Side-chain swaps in a minibinder against an XRE family regulator

The target is an XRE family transcriptional regulator from Coriobacteriia, and the sequence used may be a single domain of the protein. Its binding site is a methionine-rich surface of helices and loops, with charged residues alongside. Every structure and binding outcome described here is computed rather than measured.

Target sequence: MAIKDVLPRLRRERGLTQEDLAKKLFITRQAVSRWETGETAPGIDMTKLIAVTLDVPVTELLEMPEHYCQSCGMMFTAPDQHGHEADGTEVEDFCRWCYDDGAYTYETTMEDMIEDCAPRMAEAMGWTVDESASLLGAVLPTLKRWKKSR

Starting binder, 82 residues in three helices: SALLLAYLGYFLASQAKHVADFRKALRRRGGGERDEELDRRLERELRELEEAVRRFREAVQAGDEERARRIVREVFERLRRR

In silico complex, binder last:
Amino acid sequence: MAIKDVLPRLRRERGLTQEDLAKKLFITRQAVSRWETGETAPGIDMTKLIAVTLDVPVTELLEMPEHYCQSCGMMFTAPDQHGHEADGTEVEDFCRWCYDDGAYTYETTMEDMIEDCAPRMAEAMGWTVDESASLLGAVLPTLKRWKKSR
Amino acid sequence: SALLLAYLGYFLASQAKHVADFRKALRRRGGGERDEELDRRLERELRELEEAVRRFREAVQAGDEERARRIVREVFERLRRR
């Protein structure tokens, strides 16, 4: 779902007009309006601020597919991308590169995962590694593998 | 949008890395004729994935989201036929 599809609802649920939200973000109402019509989209830093302001996970604001790996954030576009338990049972939540044969394919920290993944996103997008790491740093903490249990 | 394209590109580049890593592990193992044939197939797959990453980046830089998405779909269809 894209931000234009969710932002009006999230804003209204909190009793905020577009101007109210704009004031909280220190931007113009017109900027909020352009996001809600889909004419523009906020960058990742602004998206993080919106998420904090509305008290929602940042993934509610990103255009994420319905299904994505709960370890690395990779989208699923075909059934053969899923990992498996040791008995061959397909898991829905993890890709085969993060989870297979009943276990995570390697143990790592979230920070090291970001460092490993950011260069690949940067290469494909023509972004800096820092821009890619910023997006991954916004998304990975919300995923099942990395979500704080305490 | 740029965020969705980032995830599609991330997937595509990650596929290339996974193939390269598997091929590297296979070559260290040195498993004979069967492994040599598999290595040649992985080499072709890796070159195609690297080309797809390059084409994806070009489409993104040109602002052509539909072409970028089509490149990813084509890669997925090739992988399923394997």
């Amino acid at each position: 779902m894209a931000i234009k599809d969710v932002l009006p609802r999230l804003r209204r649920e909190r009793g905020l007009t577009q101007e109210d939200l704009a004031k909280k973000l220190f931007i113009t109402r017109q900027a909020v309006s352009r996001w809600e019509t889909g004419e523009t989209a906020p960058g990742i830093d602004m998206t993080k601020l919106i998420a904090v302001t509305l008290d929602v996970p940042v993934t509610e604001l990103l255009e994420m597919p319905e299904h994505y790996c709960q370890s690395c954030g990779m989208m699923f576009t075909a059934p053969d991308q899923h990992g498996h338990e040791a008995d061959g049972t397909e898991v829905e939540d993890f890709c085969r590169w993060c989870y297979d044969d009943g276990a995570y394919t390697y143990e790592t920290t979230m920070e090291d995962m970001i460092e490993d993944c950011a260069p690949r996103m940067a290469e494909a997008m023509g972004w800096t590694v820092d821009e890619s790491a910023s997006l991954l740093g916004a998304v990975l903490p919300t995923l099942k593998r990395w979500k704080k249990s305490r | 949008s740029a965020l969705l394209l980032a995830y599609l590109g991330y997937f595509l580049a990650s596929q290339a890395k996974h193939v390269a890593d598997f091929r590297k592990a296979l070559r260290r193992r040195g498993g004979g004729e069967r492994d040599e044939e598999l290595d040649r197939r992985l080499e072709r797959e890796l070159r195609e994935l690297e080309e797809a990453v390059r084409r994806f980046r070009e489409a993104v830089q040109a602002g052509d989201e539909e072409r970028a998405r089509r490149i990813v779909r084509e890669v997925f269809e090739r992988l399923r036929r394997r």

In the starting model, binder helix 1 lies across target Met74, Met75, Arg120, Met121 and Met125. Helix 2 covers target Ala124 to Gly126, and helix 3 reaches target Glu63 and Thr77. Each mutant is made from, and compared with, the best design so far, called the incumbent. Swaps always refer to binder residues.

Arg57→Ala moves predicted binding in neither direction and is not kept. The arginine, on helix 2, rests against target Ala124 and Gly126, whereas alanine only grazes target Glu123 and Ala124. Binder Tyr10 also picks up a contact with target Gly73. The long side chain at position 57 seems to contribute little.

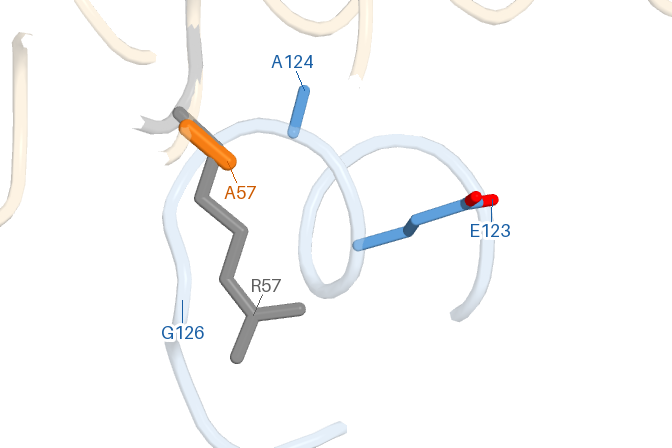
Arg57→Ala, with the old side chain in gray, the new one in orange, and target Glu123, Ala124 and Gly126 in blue. Only one of the repeated predictions is pictured each time, with dashes for its possible hydrogen bonds; the description keeps to bonds found in a majority of the models.

When introduced into helix 1, His18→Asn impairs predicted binding. The histidine lies against target Trp97 and hydrogen-bonds to it, but the mutant cannot be placed on the target with confidence. Asparagine can also form hydrogen bonds, so the missing feature may be the reach or flat surface of the ring.

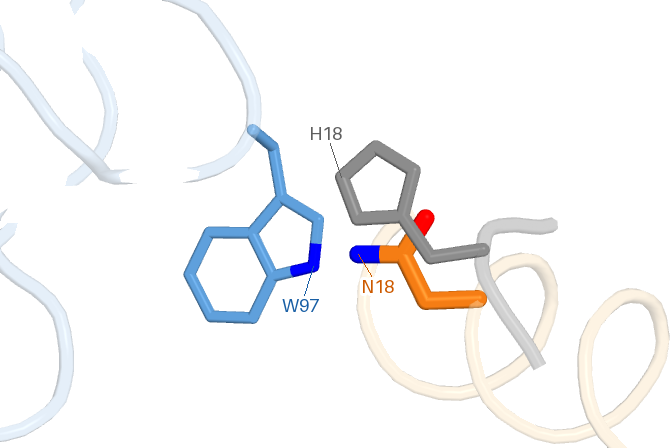
His18→Asn beside target Trp97.

Phe11→Leu appears detrimental to modelled binding. In the incumbent, this helix 1 phenylalanine contacts target Met74 and Gln81, and with leucine no reliable complex emerges. Because leucine is also nonpolar, the position probably needs the size or shape of the aromatic ring as well.

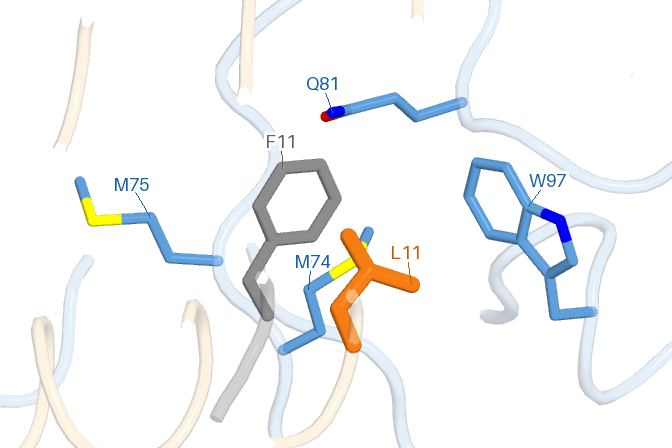
Phe11→Leu with target Met74, Met75, Gln81 and Trp97.

Predicted affinity after Tyr7→Gln/Ala13→Asn stands below that of the incumbent. On helix 1, Tyr7 sits among target Met64, Gly73, Met121, Leu135 and Val139, while Ala13 meets target Arg120. The mutant's placement is uncertain. A polar amide may suit the greasy surroundings of position 7 poorly, or asparagine may crowd the target arginine, and the two effects cannot be separated.

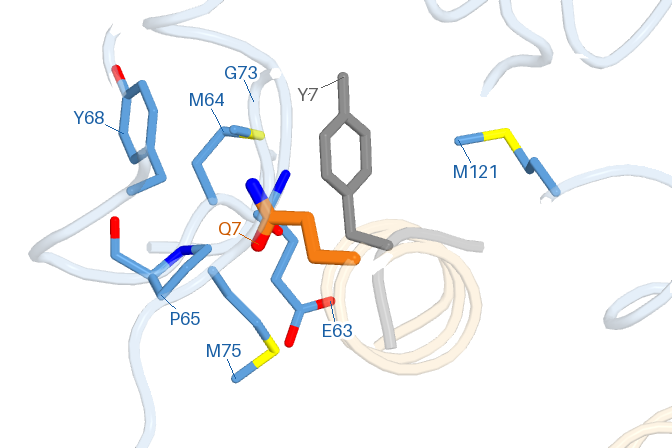
Tyr7→Gln, with the mutant laid onto the earlier design's pose, near target residues including Met64, Gly73 and Met121.

With Tyr10→Leu/Phe56→Leu, computed binding deteriorates relative to the incumbent. Tyr10 on helix 1 hydrogen-bonds to the backbone of target Cys72 and nestles against that residue and target Met74, Cys117 and Met121. Phe56 on helix 2 covers target Ala124 and Met125. The mutant gives no dependable binding geometry. Leucine cannot supply the tyrosine's hydrogen bond and offers less surface at both positions, so either swap could be responsible.

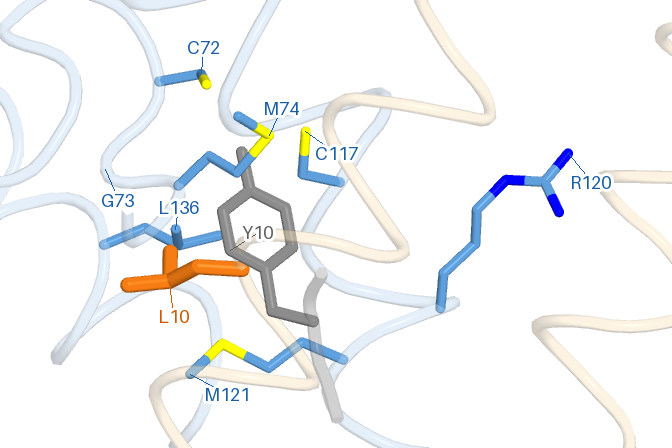
Tyr10→Leu among target residues including Cys72, Met74, Cys117 and Met121.

For Gln15→Phe, the direction of predicted binding is downward. The glutamine, on helix 1, only brushes target Trp97, yet the mutant has no trustworthy placement. A bulky ring may be hard to accommodate here, although the contacts do not explain the loss.

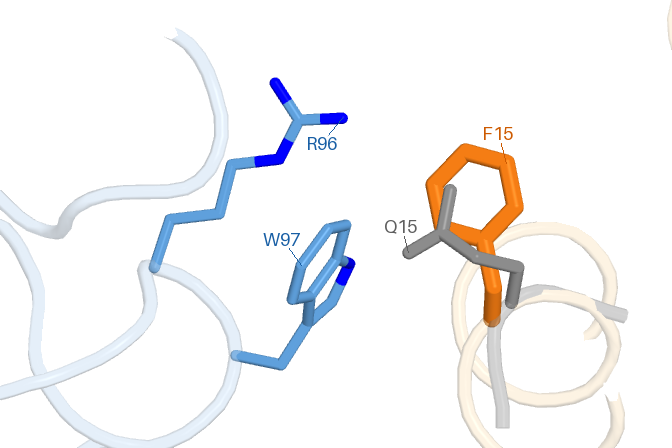
Gln15→Phe, with the mutant laid onto the earlier design's pose, near target Arg96 and Trp97.

Introduced together, Tyr7→Phe/Phe22→Asp greatly improve predicted binding, and this mutant becomes the incumbent. Phe7 keeps the tyrosine's contacts with target Met64, Met121, Leu135 and Val139, and trades target Gly73 for Pro65. Farther along helix 1, Phe22 has no consistent partner, whereas Asp22 forms a salt bridge with target Arg96 and a hydrogen bond with target Trp97. Elsewhere, binder Ser14 gains contact with target Met74, and target Gln81 exchanges its contact with binder Phe11 for a hydrogen bond to binder Gln15. Removing a hydroxyl from nonpolar surroundings and adding a complementary charge are both plausible gains, but this mutant isolates neither.

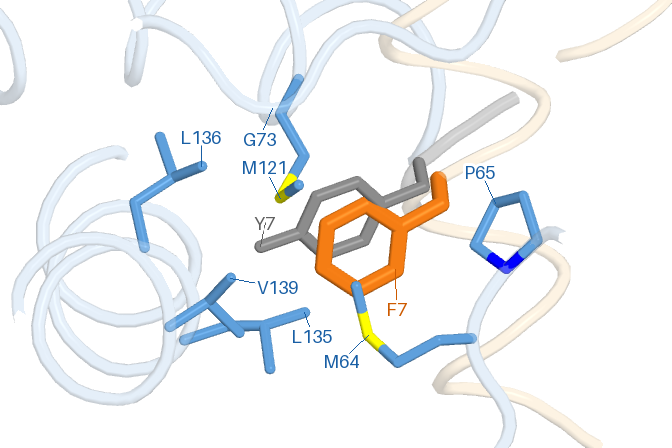
Tyr7→Phe among target residues including Met64, Pro65, Met121, Leu135 and Val139.

Phe76→Ile appears beneficial to modelled binding and is carried forward. The phenylalanine, on helix 3, touches target Met75 and Thr77, and isoleucine retains only the threonine contact. Binder Arg80 gains a hydrogen bond to the backbone of target Thr77 and binder Asp22 settles against target Trp97, while the bond from binder Gln15 to target Gln81 is lost. The smaller side chain may let helix 3 sit more favorably against this target loop.

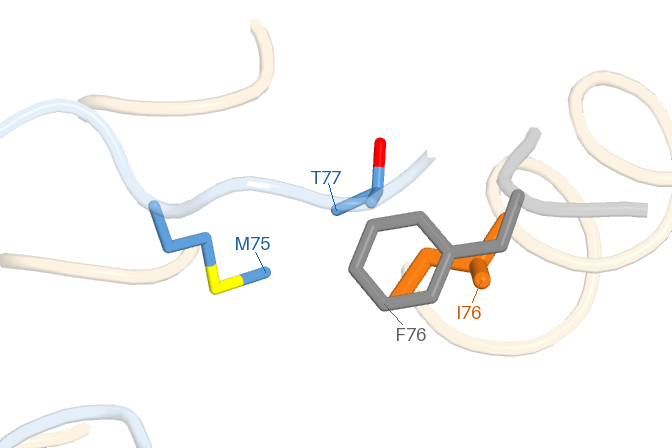
Phe76→Ile beside target Met75 and Thr77.

Expected affinity after Arg34→Glu stands level with that of the incumbent, which is retained. Neither side chain at this helix 2 position makes lasting contact with the target, which probably explains why even a reversal of charge is tolerated.

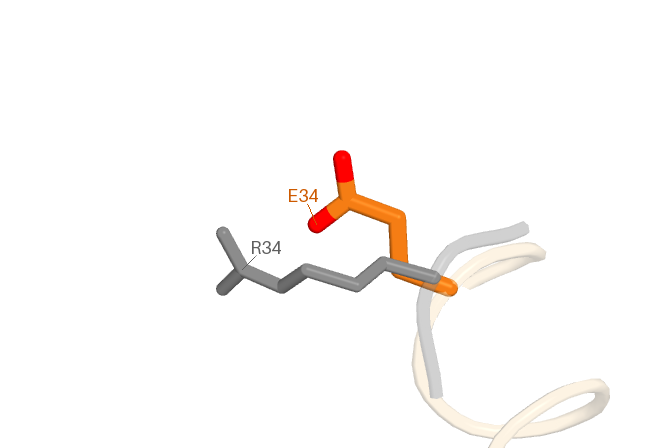
Arg34→Glu, with no target residue close enough to be drawn.

With Gly9→Met, computed binding deteriorates sharply. The glycine, on helix 1, makes only glancing contact with target Ala124. Methionine reaches target Ala124 and Met125, and binder Gln15 regains its bond to target Gln81. However, binder Phe7 loses target Met121, binder Ser14 loses its hydrogen bond to target Arg120, and binder Val53 loses target Glu123. The likely reading is that the added bulk acts as a wedge where glycine allows a close approach.

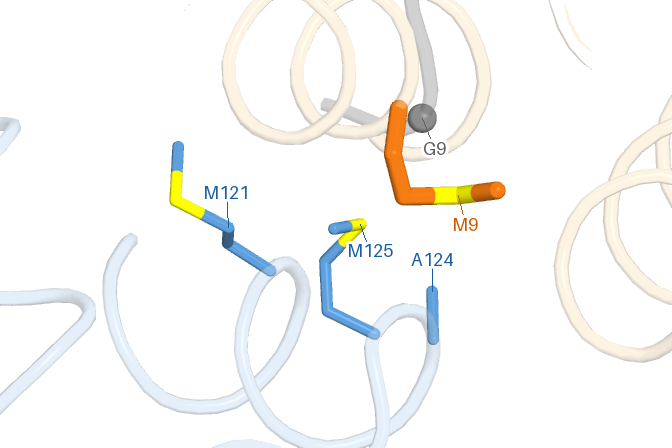
Gly9→Met with target Met121, Ala124 and Met125.

Phe7→Leu shifts predicted binding neither up nor down, and phenylalanine stays. The ring contacts target Met64, Pro65, Met121, Leu135 and Val139, of which leucine keeps only Met64. The hydrogen bond from binder Gln15 to target Gln81 reappears. The contacts do not readily explain so small an effect, but nonpolar character may matter more here than filling the pocket.

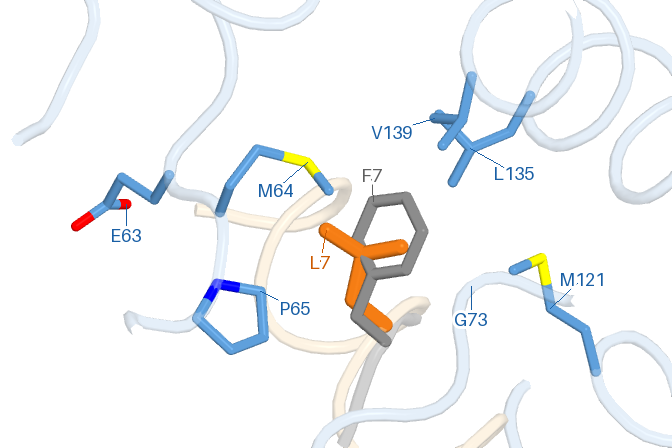
Phe7→Leu among target residues including Met64, Pro65, Met121, Leu135 and Val139.

When introduced into helix 1, Lys17→Arg has no appreciable effect on predicted binding and is not adopted. Both side chains lie against target Arg120, close to its like charge. Arginine adds a salt bridge to target Asp116, but competition from water and the remaining repulsion may limit its value.

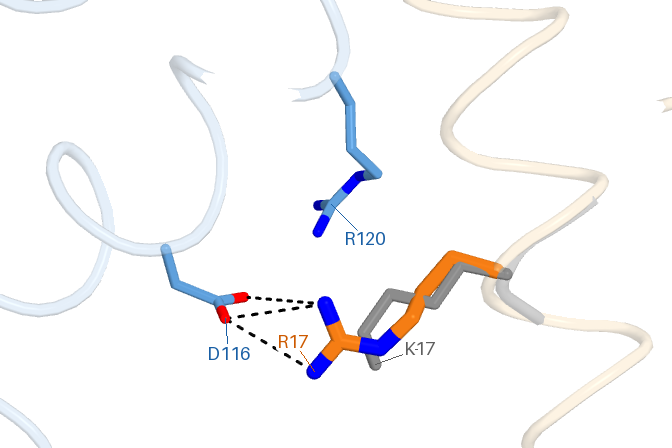
Lys17→Arg beside target Asp116 and Arg120.

Leu8→Val appears inconsequential for modelled binding, so leucine remains. Either residue at this helix 1 position touches target Met75, and in the mutant binder Leu4 also reaches target Pro65. A shorter nonpolar side chain seems sufficient to meet the methionine.

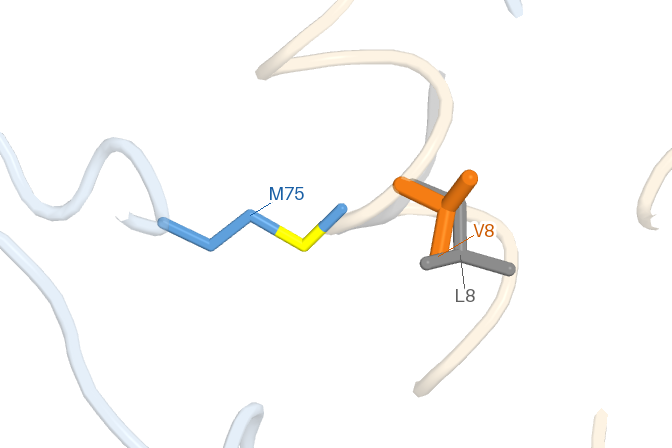
Leu8→Val beside target Met75.

Predicted affinity after Asp22→Leu stands far below that of the incumbent. Aspartate pairs with target Arg96 and both touches and hydrogen-bonds to target Trp97, whereas leucine finds no stable partner. The binder shifts on the target, separating binder Phe7 from target Pro65 and binder Phe11 from target Met74 and Thr77. This suggests that the carboxylate anchors this end of helix 1, a role that neither leucine nor the original phenylalanine fills. It also supports a contribution from Asp22 to the earlier double swap, without settling the share of Phe7.

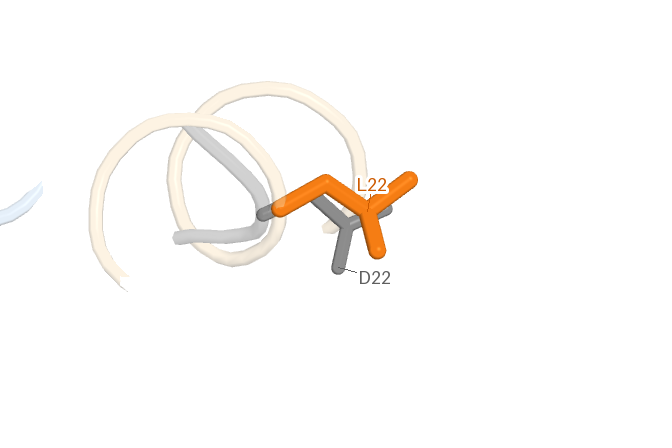
Asp22→Leu, with the old binder laid onto the new pose and no target residue close enough to be drawn.

With Leu4→Ala, computed binding improves, and the mutant becomes the incumbent. Both residues, near the start of helix 1, contact target Glu63, so the contacts leave the gain unexplained. Alanine favors helices and puts less nonpolar bulk beside the charged glutamate, either of which might help.

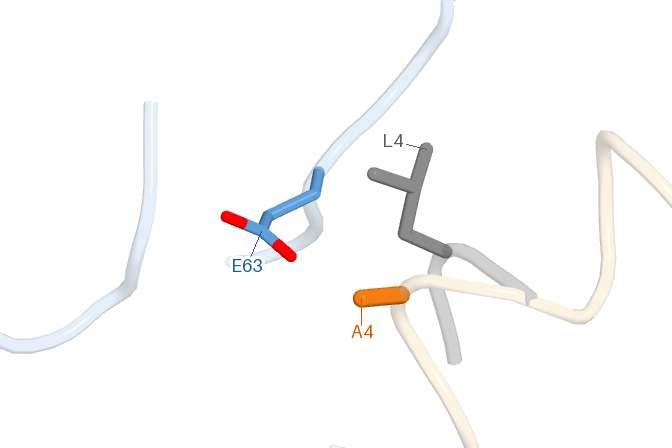
Leu4→Ala beside target Glu63.

Phe11→Pro sends predicted binding steeply downward. In the incumbent, the ring spans target Met74, Met75 and Thr77, of which proline reaches only Met75. Binder Asp22 no longer rests against target Trp97 and binder Arg80 loses its bond to the backbone of target Thr77, although binder Leu3 gains target Leu62. Proline lacks the backbone amide hydrogen that a helix uses, so it may distort helix 1. Together with the leucine mutant, the result also points to a need for the ring itself.

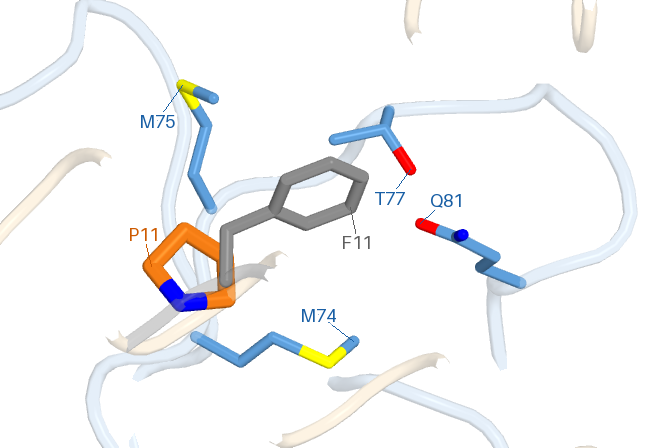
Phe11→Pro with target Met74, Met75, Thr77 and Gln81.

When introduced into helix 2, Arg57→Tyr leaves predicted binding about the same and is not kept. In the incumbent, arginine hydrogen-bonds to the backbone of target Glu123 and touches target Gly126. Tyrosine gives up that bond and lies against target Ala124 and Gly126, while binder Gln15 bonds to target Gln81. As with alanine, the position seems permissive.

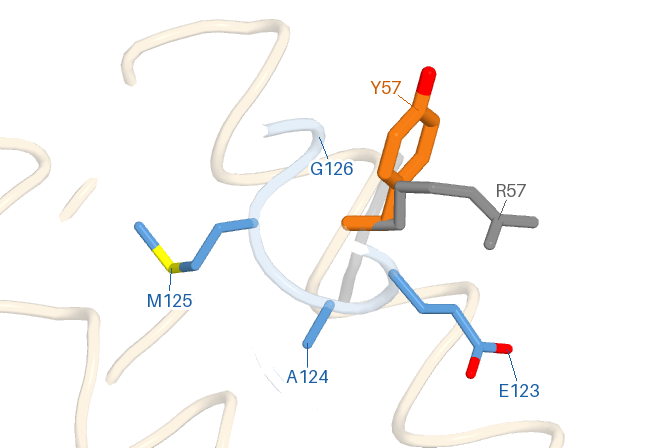
Arg57→Tyr with target Glu123, Ala124, Met125 and Gly126.

Ser14→Met appears neutral for modelled binding, and serine is retained. The serine, on helix 1, touches target Met74 and hydrogen-bonds to target Arg120. Methionine loses that bond but spreads across target Cys72, Met74, Cys117 and Arg120. The wider packing may roughly repay the lost polar interaction.

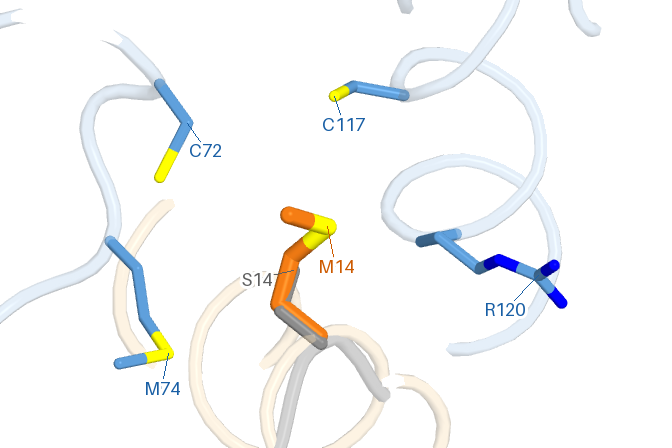
Ser14→Met among target Cys72, Met74, Cys117 and Arg120.

The best design overall carries Leu4→Ala/Tyr7→Phe/Phe22→Asp/Phe76→Ile. Its predicted binding is far better than that of the starting binder, and its interface is modelled with confidence.

Final sequence: SALALAFLGYFLASQAKHVADDRKALRRRGGGERDEELDRRLERELRELEEAVRRFREAVQAGDEERARRIVREVIERLRRR

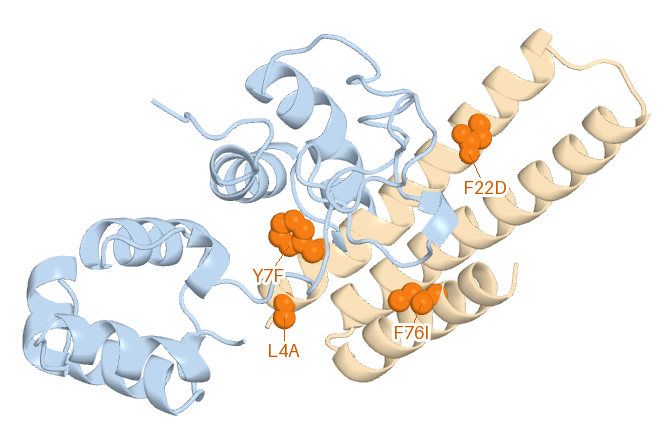
The whole final complex, with the target in pale blue, the binder in pale orange, and the side chains that differ from the start as orange spheres.

Against this target, the predictions favor a binder whose first helix lays nonpolar side chains across the methionine-rich surface and adds a polar anchor farther along. That anchor is aspartate at binder position 22, facing target Arg96 and Trp97, with binder His18 meeting the same tryptophan. Position 11 does best with phenylalanine against target Met74 and Met75, while position 7 accepts either phenylalanine or leucine. Binder Tyr10 and Phe56 are worth retaining, although they are tested only as a pair. Smaller residues are favored at three positions: glycine over methionine at 9, alanine over leucine at 4, and isoleucine over phenylalanine at 76. Binder positions 8, 14, 17, 34 and 57 tolerate the swaps tried without a clear gain.

The predictions disfavor a nonpolar residue at binder position 22, bulk at 9, leucine or proline at 11, phenylalanine at 15, asparagine at 18, and polar amides at 7 and 13 together. Added contacts alone do not reliably raise predicted affinity, and the swaps to avoid most are those that disturb the way helix 1 sits on the target.